Side-chain changes in an antibody Fv modelled against an ABM domain-containing protein

The target was an ABM domain-containing protein from an Eisenbacteria bacterium.

Target sequence: MLVIVWEFVVKPERSEDFESLYREDGAWAELFRESPGFVSTTLMKDLKLPLRYMVADRWTSEEAFEEFKRSHAERYQALDLRCQRFTERETELGRFDFVH

Starting Fv, with its heavy chain (HC) and light chain (LC) each numbered sequentially: VH: EVQLQESGPSLVKPSQTLSLTCSVTGDSVTSGYWSWIRKFPGNKLEYMGYISKFGLTSYHPSLKSRISITRDTSKNQHYLQLSSVTTEDTATYYCANLLKDYWGEGTLVTVSA VL: DIVLTQSPATLSVTPGDSVSLSCRASQSVEYMLHWYQQKSHESPRLLIKYEDELQSGIPSRFSGSGSGTDFTLSINSVETEDFGMYFCQQRMTPHLTFGGGTKLEIK

Computed backbone of the complex, before any changes:
Amino acid sequence: MLVIVWEFVVKPERSEDFESLYREDGAWAELFRESPGFVSTTLMKDLKLPLRYMVADRWTSEEAFEEFKRSHAERYQALDLRCQRFTERETELGRFDFVH
Amino acid sequence: EVQLQESGPSLVKPSQTLSLTCSVTGDSVTSGYWSWIRKFPGNKLEYMGYISKFGLTSYHPSLKSRISITRDTSKNQHYLQLSSVTTEDTATYYCANLLKDYWGEGTLVTVSA
Amino acid sequence: DIVLTQSPATLSVTPGDSVSLSCRASQSVEYMLHWYQQKSHESPRLLIKYEDELQSGIPSRFSGSGSGTDFTLSINSVETEDFGMYFCQQRMTPHLTFGGGTKLEIK
Repeated sequence: MLVIVWEFVVKPERSEDFESLYREDGAWAELFRESPGFVSTTLMKDLKLPLRYMVADRWTSEEAFEEFKRSHAERYQALDLRCQRFTERETELGRFDFVH
Repeated sequence: EVQLQESGPSLVKPSQTLSLTCSVTGDSVTSGYWSWIRKFPGNKLEYMGYISKFGLTSYHPSLKSRISITRDTSKNQHYLQLSSVTTEDTATYYCANLLKDYWGEGTLVTVSA
Repeated sequence: DIVLTQSPATLSVTPGDSVSLSCRASQSVEYMLHWYQQKSHESPRLLIKYEDELQSGIPSRFSGSGSGTDFTLSINSVETEDFGMYFCQQRMTPHLTFGGGTKLEIK
């Protein structure tokens, strides 16, 4: 089980636009669900820093995620290009194996 | 302060491969979209392609058979390779992050026998 | 690929004139249209993101408008430092493209 963790810093007054794209029923989740290897996406807002968010994306394996990126590369990057308007910074913090 | 610096040969012979390096300081090549752009004689810009924070590439269709953009995250560098060059590839080559407005100074590459 | 057509190719003006530079896209790019300036012997510089978002440090005499396929860069009262090349650039698709450019030159 792969978990990919992202940090986002959102532009002032863009939180609603950002959240609509990144929540569990948003545009990213709809795109990811086209892959049988996608498990879930979780959007978390920082309690102290109002424009800071974390996203945890769960995949069945790293191979499944890499296959998704390859097979959906154009749509994946097109959606990311659209999302960049709403963020100041996007950082992949790491990739983790899910431990039970 | 973010700085981008192109390096590589200024003269390449026809049919050879042009290889350029972009060295990035002050930001990470794993953050954002890292592009190559060239300016032809006559002041026309061509967007050549990028490597994104996802490690995915996109290339101008006319270059797709000849271009490769890669990166080395440990050196914080990204690279352009353009194969089978002709005199029509003579241009000033820039590395950039377009939306962050990061640009190298550009390097003139002349393709000549 | 999305073709960006800029007009006019050359615009000759006197400092103090107000001008408009056109960029037309072959298909809708919505608001995903950006403007760059390149002066002689310099690297390009971002002026405007997302059709109308003026960048920090860019004079307020620059403004952008339009949407979809039809975009305008306006310069109110051109100054001598404004002469050079102007390019539009789209990010609607991963196949990013520049327009052919407009040269702004002194009359």

All structures and binding effects described here were computed, and none has been checked by experiment.

The first trial, LC M92Q/L96F in CDR-L3, was predicted to bind about as well as the starting design. LC M92 had only grazed target A78 and R82, and glutamine remained marginal. The larger LC F96 packed against target L81, which leucine had scarcely reached, but HC Y33 lost its packing on target D80 and Q84. Gains and losses may have cancelled, and neither change was kept.

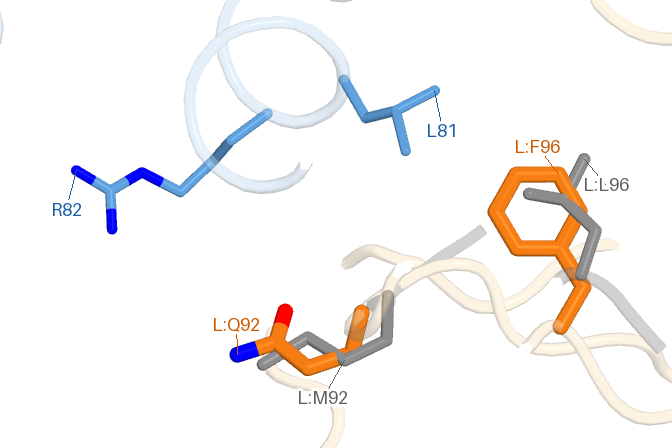
LC M92Q/L96F beside target L81 and R82, with old side chains in gray, new ones in orange and target residues in blue. The close-ups each come from a single predicted structure, whose polar contacts are dashed; the text follows the consensus of the predictions, so the two can differ.

LC Y50Q/P94L was predicted to bind far worse than the starting design. LC Y50, in CDR-L2, had packed on target R85 and hydrogen-bonded to its backbone, while LC P94, in CDR-L3, had rested against target E74, Q77, A78 and L81. The variant could not be placed reliably on the target, so the cost of losing either ring was unclear.

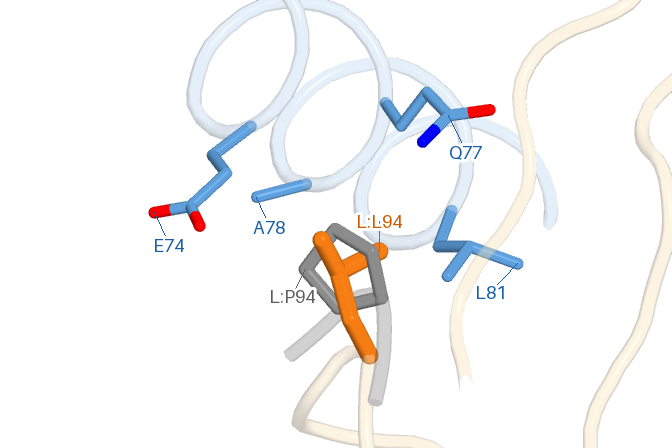
LC P94L with target E74, Q77, A78 and L81.

For HC K53F/LC Y50H, predicted binding was also much worse. HC K53, in CDR-H2, had lain against target W6 and formed salt bridges with target D80 and E90. Phenylalanine could not pair with those acids, and histidine offered target R85 a smaller ring than tyrosine. Either might have mattered, but no dependable model of the complex emerged.

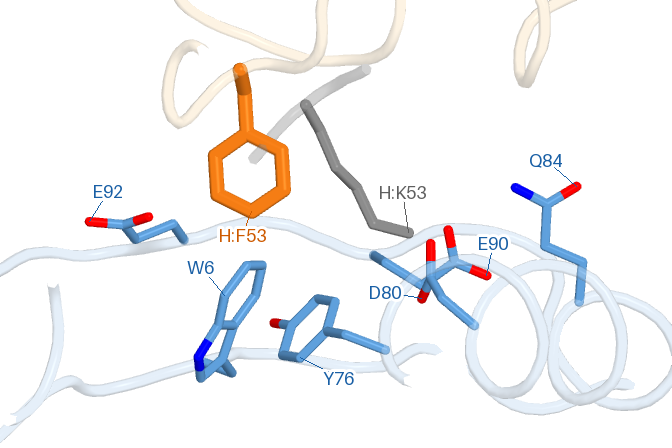
HC K53F with target W6, Y76, D80, Q84, E90 and E92.

The next trial, HC F54R/LC Y50W, was predicted to bind far worse. HC F54, in CDR-H2, had packed on target W6, Y76 and D80. Arginine stayed against the aromatic residues, hydrogen-bonded to target Y76 and formed a salt bridge with target D80. LC W50 packed on target Q84 and R85 but lacked the tyrosine's backbone hydrogen bond. The new polar contacts apparently did not compensate for what was lost.

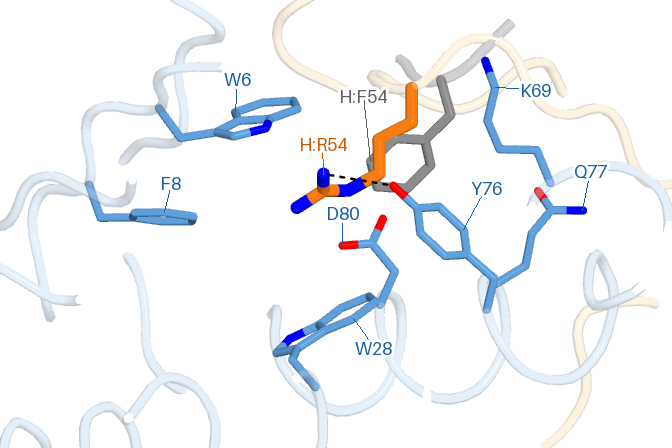
HC F54R with target W6, F8, W28, K69, Y76, Q77 and D80.

HC F54L/LC Y50T gave a model predicted to bind much worse, with no trustworthy binding orientation. Leucine preserved the hydrophobic character of HC position 54, whereas threonine was probably too short to reproduce the contacts of LC Y50 with target R85. Every replacement of that tyrosine had fared badly, although always alongside another change.

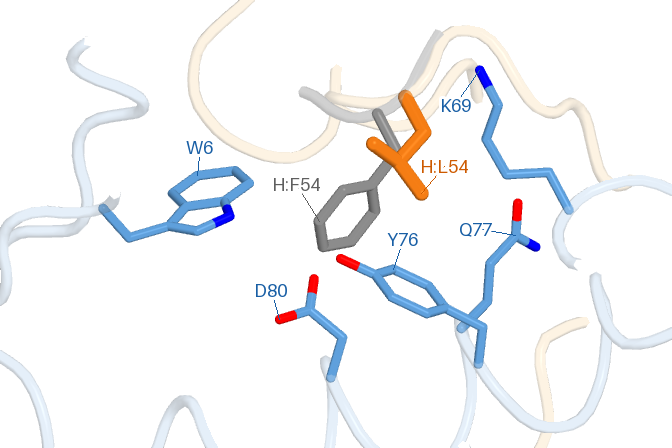
HC F54L with target W6, K69, Y76, Q77 and D80.

With HC S52T/LC L96Y, the Fv was predicted to bind far worse. HC S52, in CDR-H2, had hydrogen-bonded to target Q77. Threonine retained a hydroxyl but added a methyl group, and tyrosine added a hydroxyl to the ring tolerated earlier at LC position 96. Crowding or a buried polar group was plausible, but the complex was too uncertain to tell.

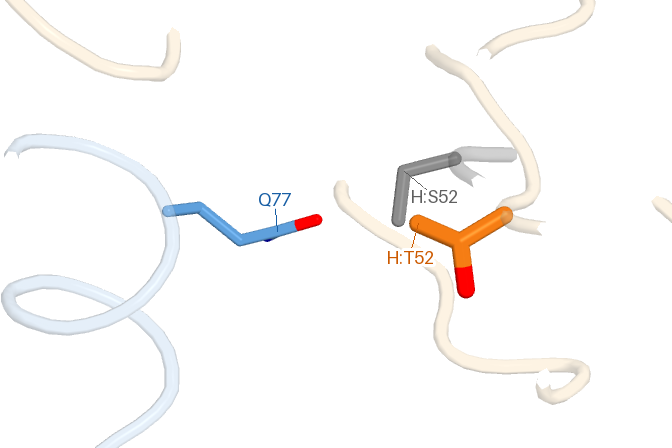
HC S52T near target Q77, with the variant superimposed on the earlier design's pose.

LC R91L/H95T, in CDR-L3, left predicted binding essentially unchanged and was not retained. The hydrogen bonds from LC R91 to target Q84 and from LC H95 to target E74 both disappeared. The new leucine just brushed target L81, while HC L99 gained packing on that residue and LC Y31 and Y50 gained bonds to the target backbone. The original hydrogen bonds therefore seemed replaceable.

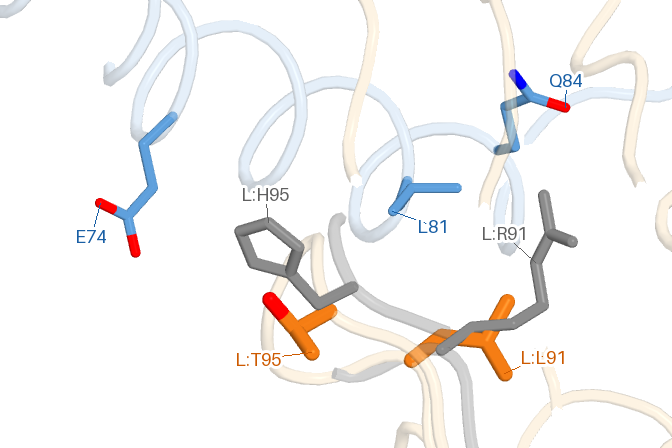
LC R91L/H95T with target E74, L81 and Q84.

In CDR-L1, LC E30N/Y31R was predicted to bind worse. LC E30 had formed a salt bridge with target R82, whereas the neutral asparagine made no lasting contact. LC R31 still packed on target R85, as the tyrosine had, but brought like charges together. Both changes made the loop more positive, which probably suited this arginine-bearing surface poorly.

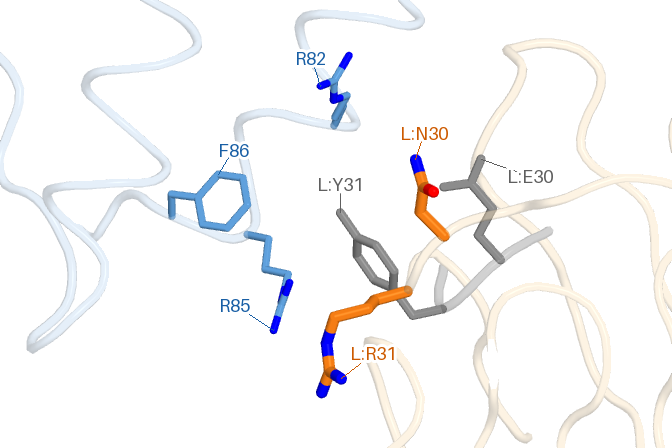
LC E30N/Y31R with target R82, R85 and F86.

Far worse binding was predicted for HC F54D/LC P94L. The aspartate formed a salt bridge with target K69 but gave up the phenylalanine's packing, including that on target W6 and Y76. LC L94 kept the proline's contacts with target E74, Q77 and A78 but no longer packed on target L81. The salt bridge seemed a poor exchange for these nonpolar contacts.

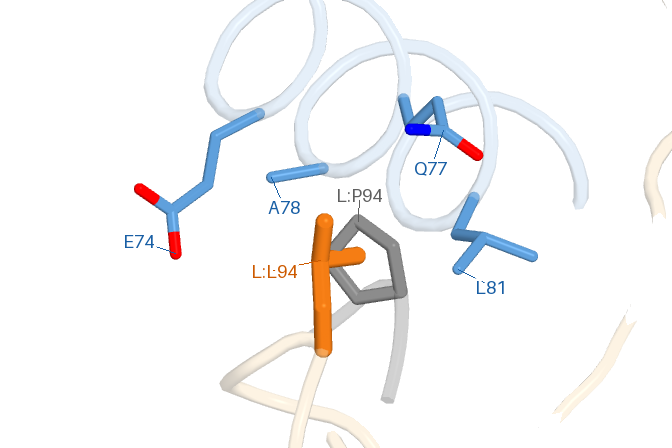
LC P94L with target E74, Q77, A78 and L81.

LC E53Y/M92W was predicted to bind much worse, and its position on the target could not be established. LC E53, in CDR-L2, had formed salt bridges with target R14 and R85, which an uncharged tyrosine could not maintain. Tryptophan also added considerable bulk at LC position 92, near target A78 and R82. The two effects could not be separated.

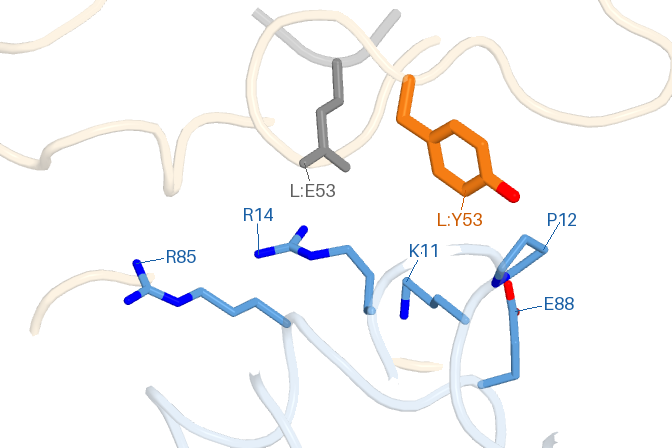
LC E53Y with target K11, P12, R14, R85 and E88.

The trial of HC Y50P/LC Y31G yielded a variant predicted to bind far worse. HC Y50, in CDR-H2, had packed on and hydrogen-bonded to target Q77, and LC Y31 had packed on target R85. Proline and glycine removed both aromatic rings and may also have disturbed the backbone, although no reliable complex was available to show this.

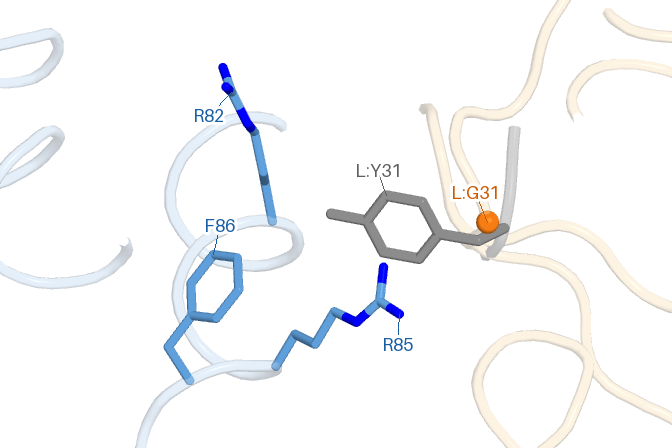
LC Y31G with target R82, R85 and F86.

HC S31T/LC R91F was predicted to bind better and replaced the starting sequence as the best design so far. LC F91 traded the arginine's hydrogen bond to target Q84 for packing on target L81, which HC L98 now also contacted. HC S31, in CDR-H1, had only skimmed target E90, and threonine made no persistent contact in this model. Fuller burial of target L81 was a likely explanation, although neither change was tested alone.

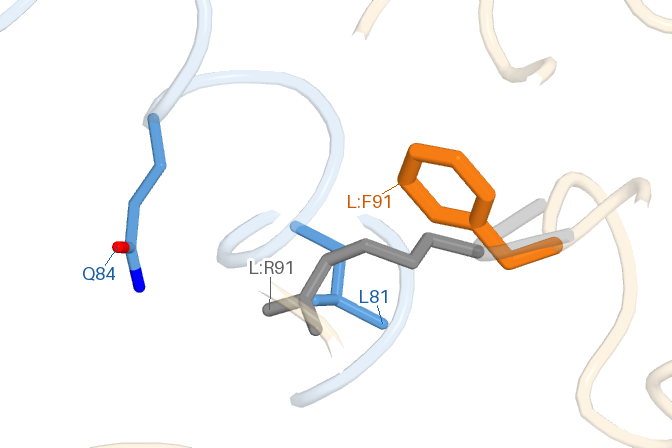
LC R91F with target L81 and Q84.

Adding HC Y50H/S52A to that design gave a variant predicted to bind better still, and both changes were carried forward. HC Y50 had lost its hydrogen bond to target Q77 in the preceding step, and histidine restored it. Alanine gave up the serine's bond to the same glutamine, while HC K53 gained packing on target W6 and a hydrogen bond to target Y76. A small side chain at HC position 52 thus appeared sufficient, even without a hydroxyl.

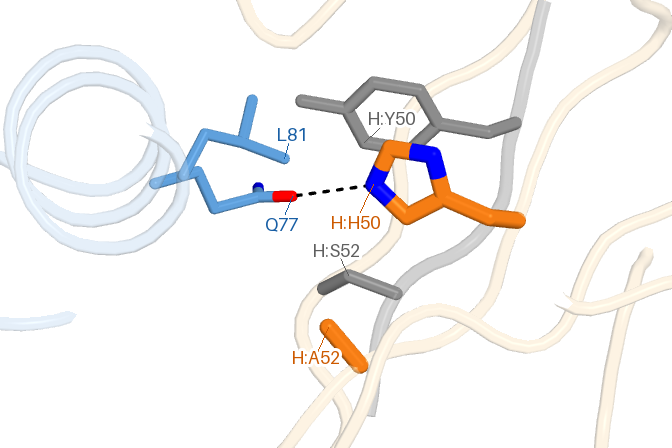
HC Y50H/S52A with target Q77 and L81.

HC V29I/Y33F, in CDR-H1, was predicted to bind better than that design and became the best design so far. HC Y33 had hydrogen-bonded to target D80 and packed on target D80 and L81. Phenylalanine lost the bond but extended the packing to target Q77 and Q84, suggesting that the ring mattered more than its hydroxyl. HC T31 also gained a hydrogen bond to the backbone of target E90. Neither valine nor isoleucine at HC position 29 contacted the target consistently, so any contribution there was presumably indirect.

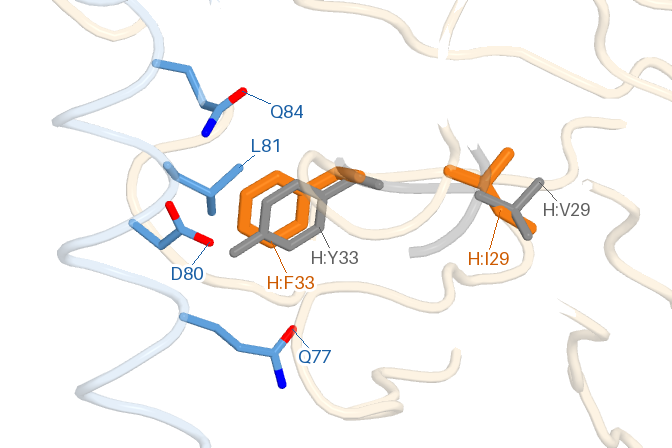
HC V29I/Y33F with target Q77, D80, L81 and Q84.

Predicted binding for HC T31I/F54L was about level with the best design so far, which was left in place. Isoleucine packed on target E90 but lost the threonine's backbone hydrogen bond and its contact with target W6. HC L54 reproduced the phenylalanine's packing on target W6, F65, K69 and Y76. Its tolerance here suggested that LC Y50T had been the greater liability in their earlier pairing, although the surrounding sequence now differed.

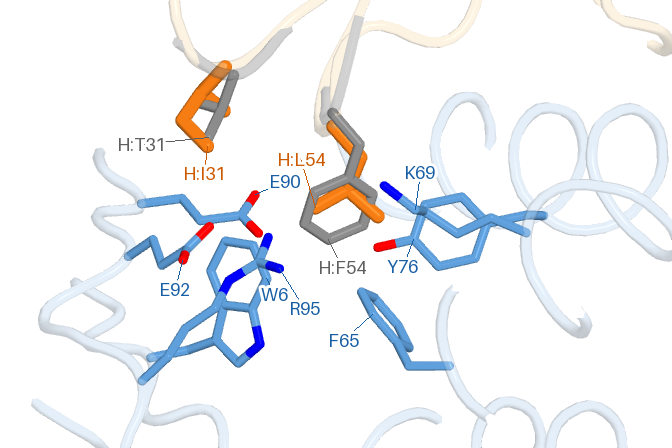
HC T31I/F54L with target W6, F65, K69, Y76, E90, E92 and R95.

HC T57L/LC F91L was predicted to bind worse than the best design so far. HC position 57, in CDR-H2, hydrogen-bonded to target Q77 through its backbone, and leucine preserved this. LC L91, however, hardly reached target L81, where the phenylalanine had packed, and HC T31 lost its bond to target E90. Together with the earlier neutral result for a variant containing LC L91, this suggested that the larger ring filled the space better.

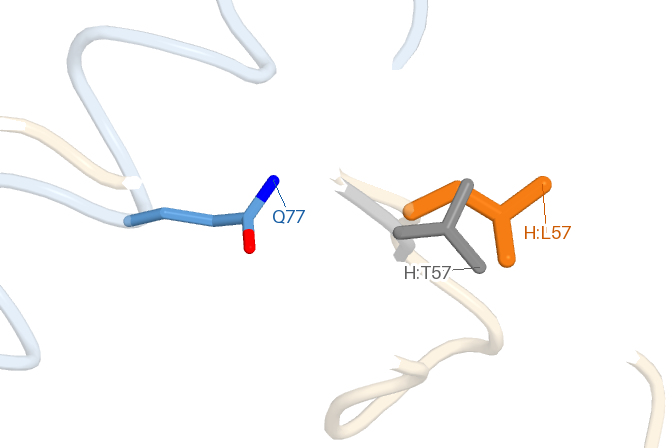
HC T57L with target Q77.

With HC G32Q/F54V, the design was predicted to bind worse. HC G32, in CDR-H1, had lain at the edge of target Q84, and glutamine found no stable partner. The shorter HC V54 kept contact with target W6, K69 and Y76 but not F65, and HC K53 lost its contacts with target Y76. Valine may have underfilled the site, or replacing glycine may have strained CDR-H1.

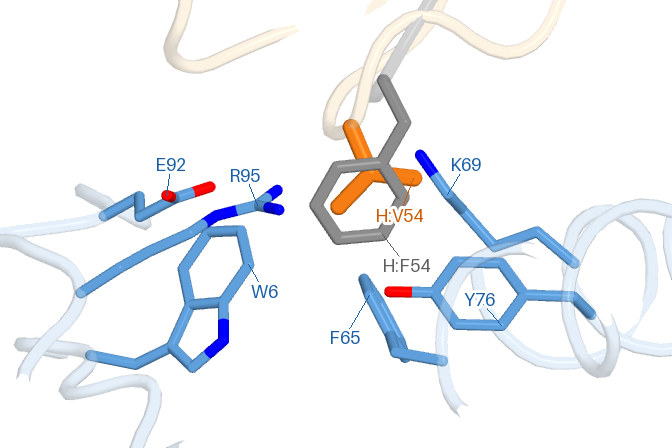
HC F54V with target W6, F65, K69, Y76, E92 and R95.

HC L56R/T57S, in CDR-H2, was predicted to bind far worse than the best design so far. HC L56 had packed on target Y76 and Q77, whereas arginine made only glancing contact with target R70, A73 and Q77. HC S57 did not keep the backbone hydrogen bond to target Q77, and HC K53 lost its bond to target Y76. Exchanging a hydrophobic side chain for a positive one near target R70 may have loosened the loop.

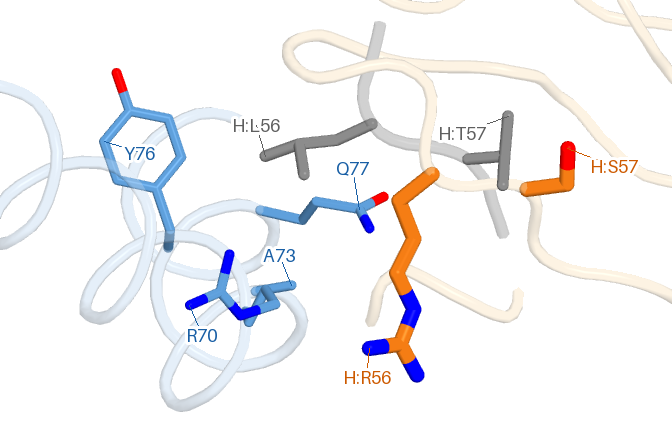
HC L56R/T57S with target R70, A73, Y76 and Q77.

The best design overall combined HC V29I/S31T/Y33F/Y50H/S52A with LC R91F. It was predicted to bind far better than the starting Fv, and its interface was modelled with confidence.

Final sequence: VH: EVQLQESGPSLVKPSQTLSLTCSVTGDSITTGFWSWIRKFPGNKLEYMGHIAKFGLTSYHPSLKSRISITRDTSKNQHYLQLSSVTTEDTATYYCANLLKDYWGEGTLVTVSA VL: DIVLTQSPATLSVTPGDSVSLSCRASQSVEYMLHWYQQKSHESPRLLIKYEDELQSGIPSRFSGSGSGTDFTLSINSVETEDFGMYFCQQFMTPHLTFGGGTKLEIK

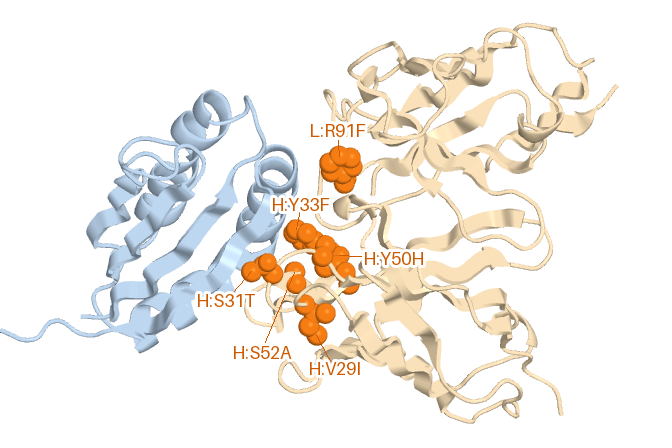
The final complex, with the target in pale blue, the Fv in pale orange and side chains that differ from the start as orange spheres.

Because changes were always made in pairs, the preferences of individual positions remained inferences. The predictions favored hydrophobic cover of the target helix around L81, provided by phenylalanines at HC 33 and LC 91, with LC L96 alongside and LC P94 against the neighboring residues. Target Q77 was well served by a hydrogen bond from HC H50, with a small residue at HC 52. The patch formed by target W6, F65, K69 and Y76 suited phenylalanine or leucine at HC 54, supported by HC L56.

Around this core, the models favored complementary charges: HC K53 against target D80 and E90, LC E30 against target R82, and LC E53 against target R14 and R85. They also favored keeping LC Y31 and Y50 against target R85. The changes to avoid, on these predictions, were removing those charges or tyrosines, replacing LC P94 with leucine, placing a charged or short side chain at HC 54, and introducing arginine at LC 31 or HC 56, close to the target's own arginines.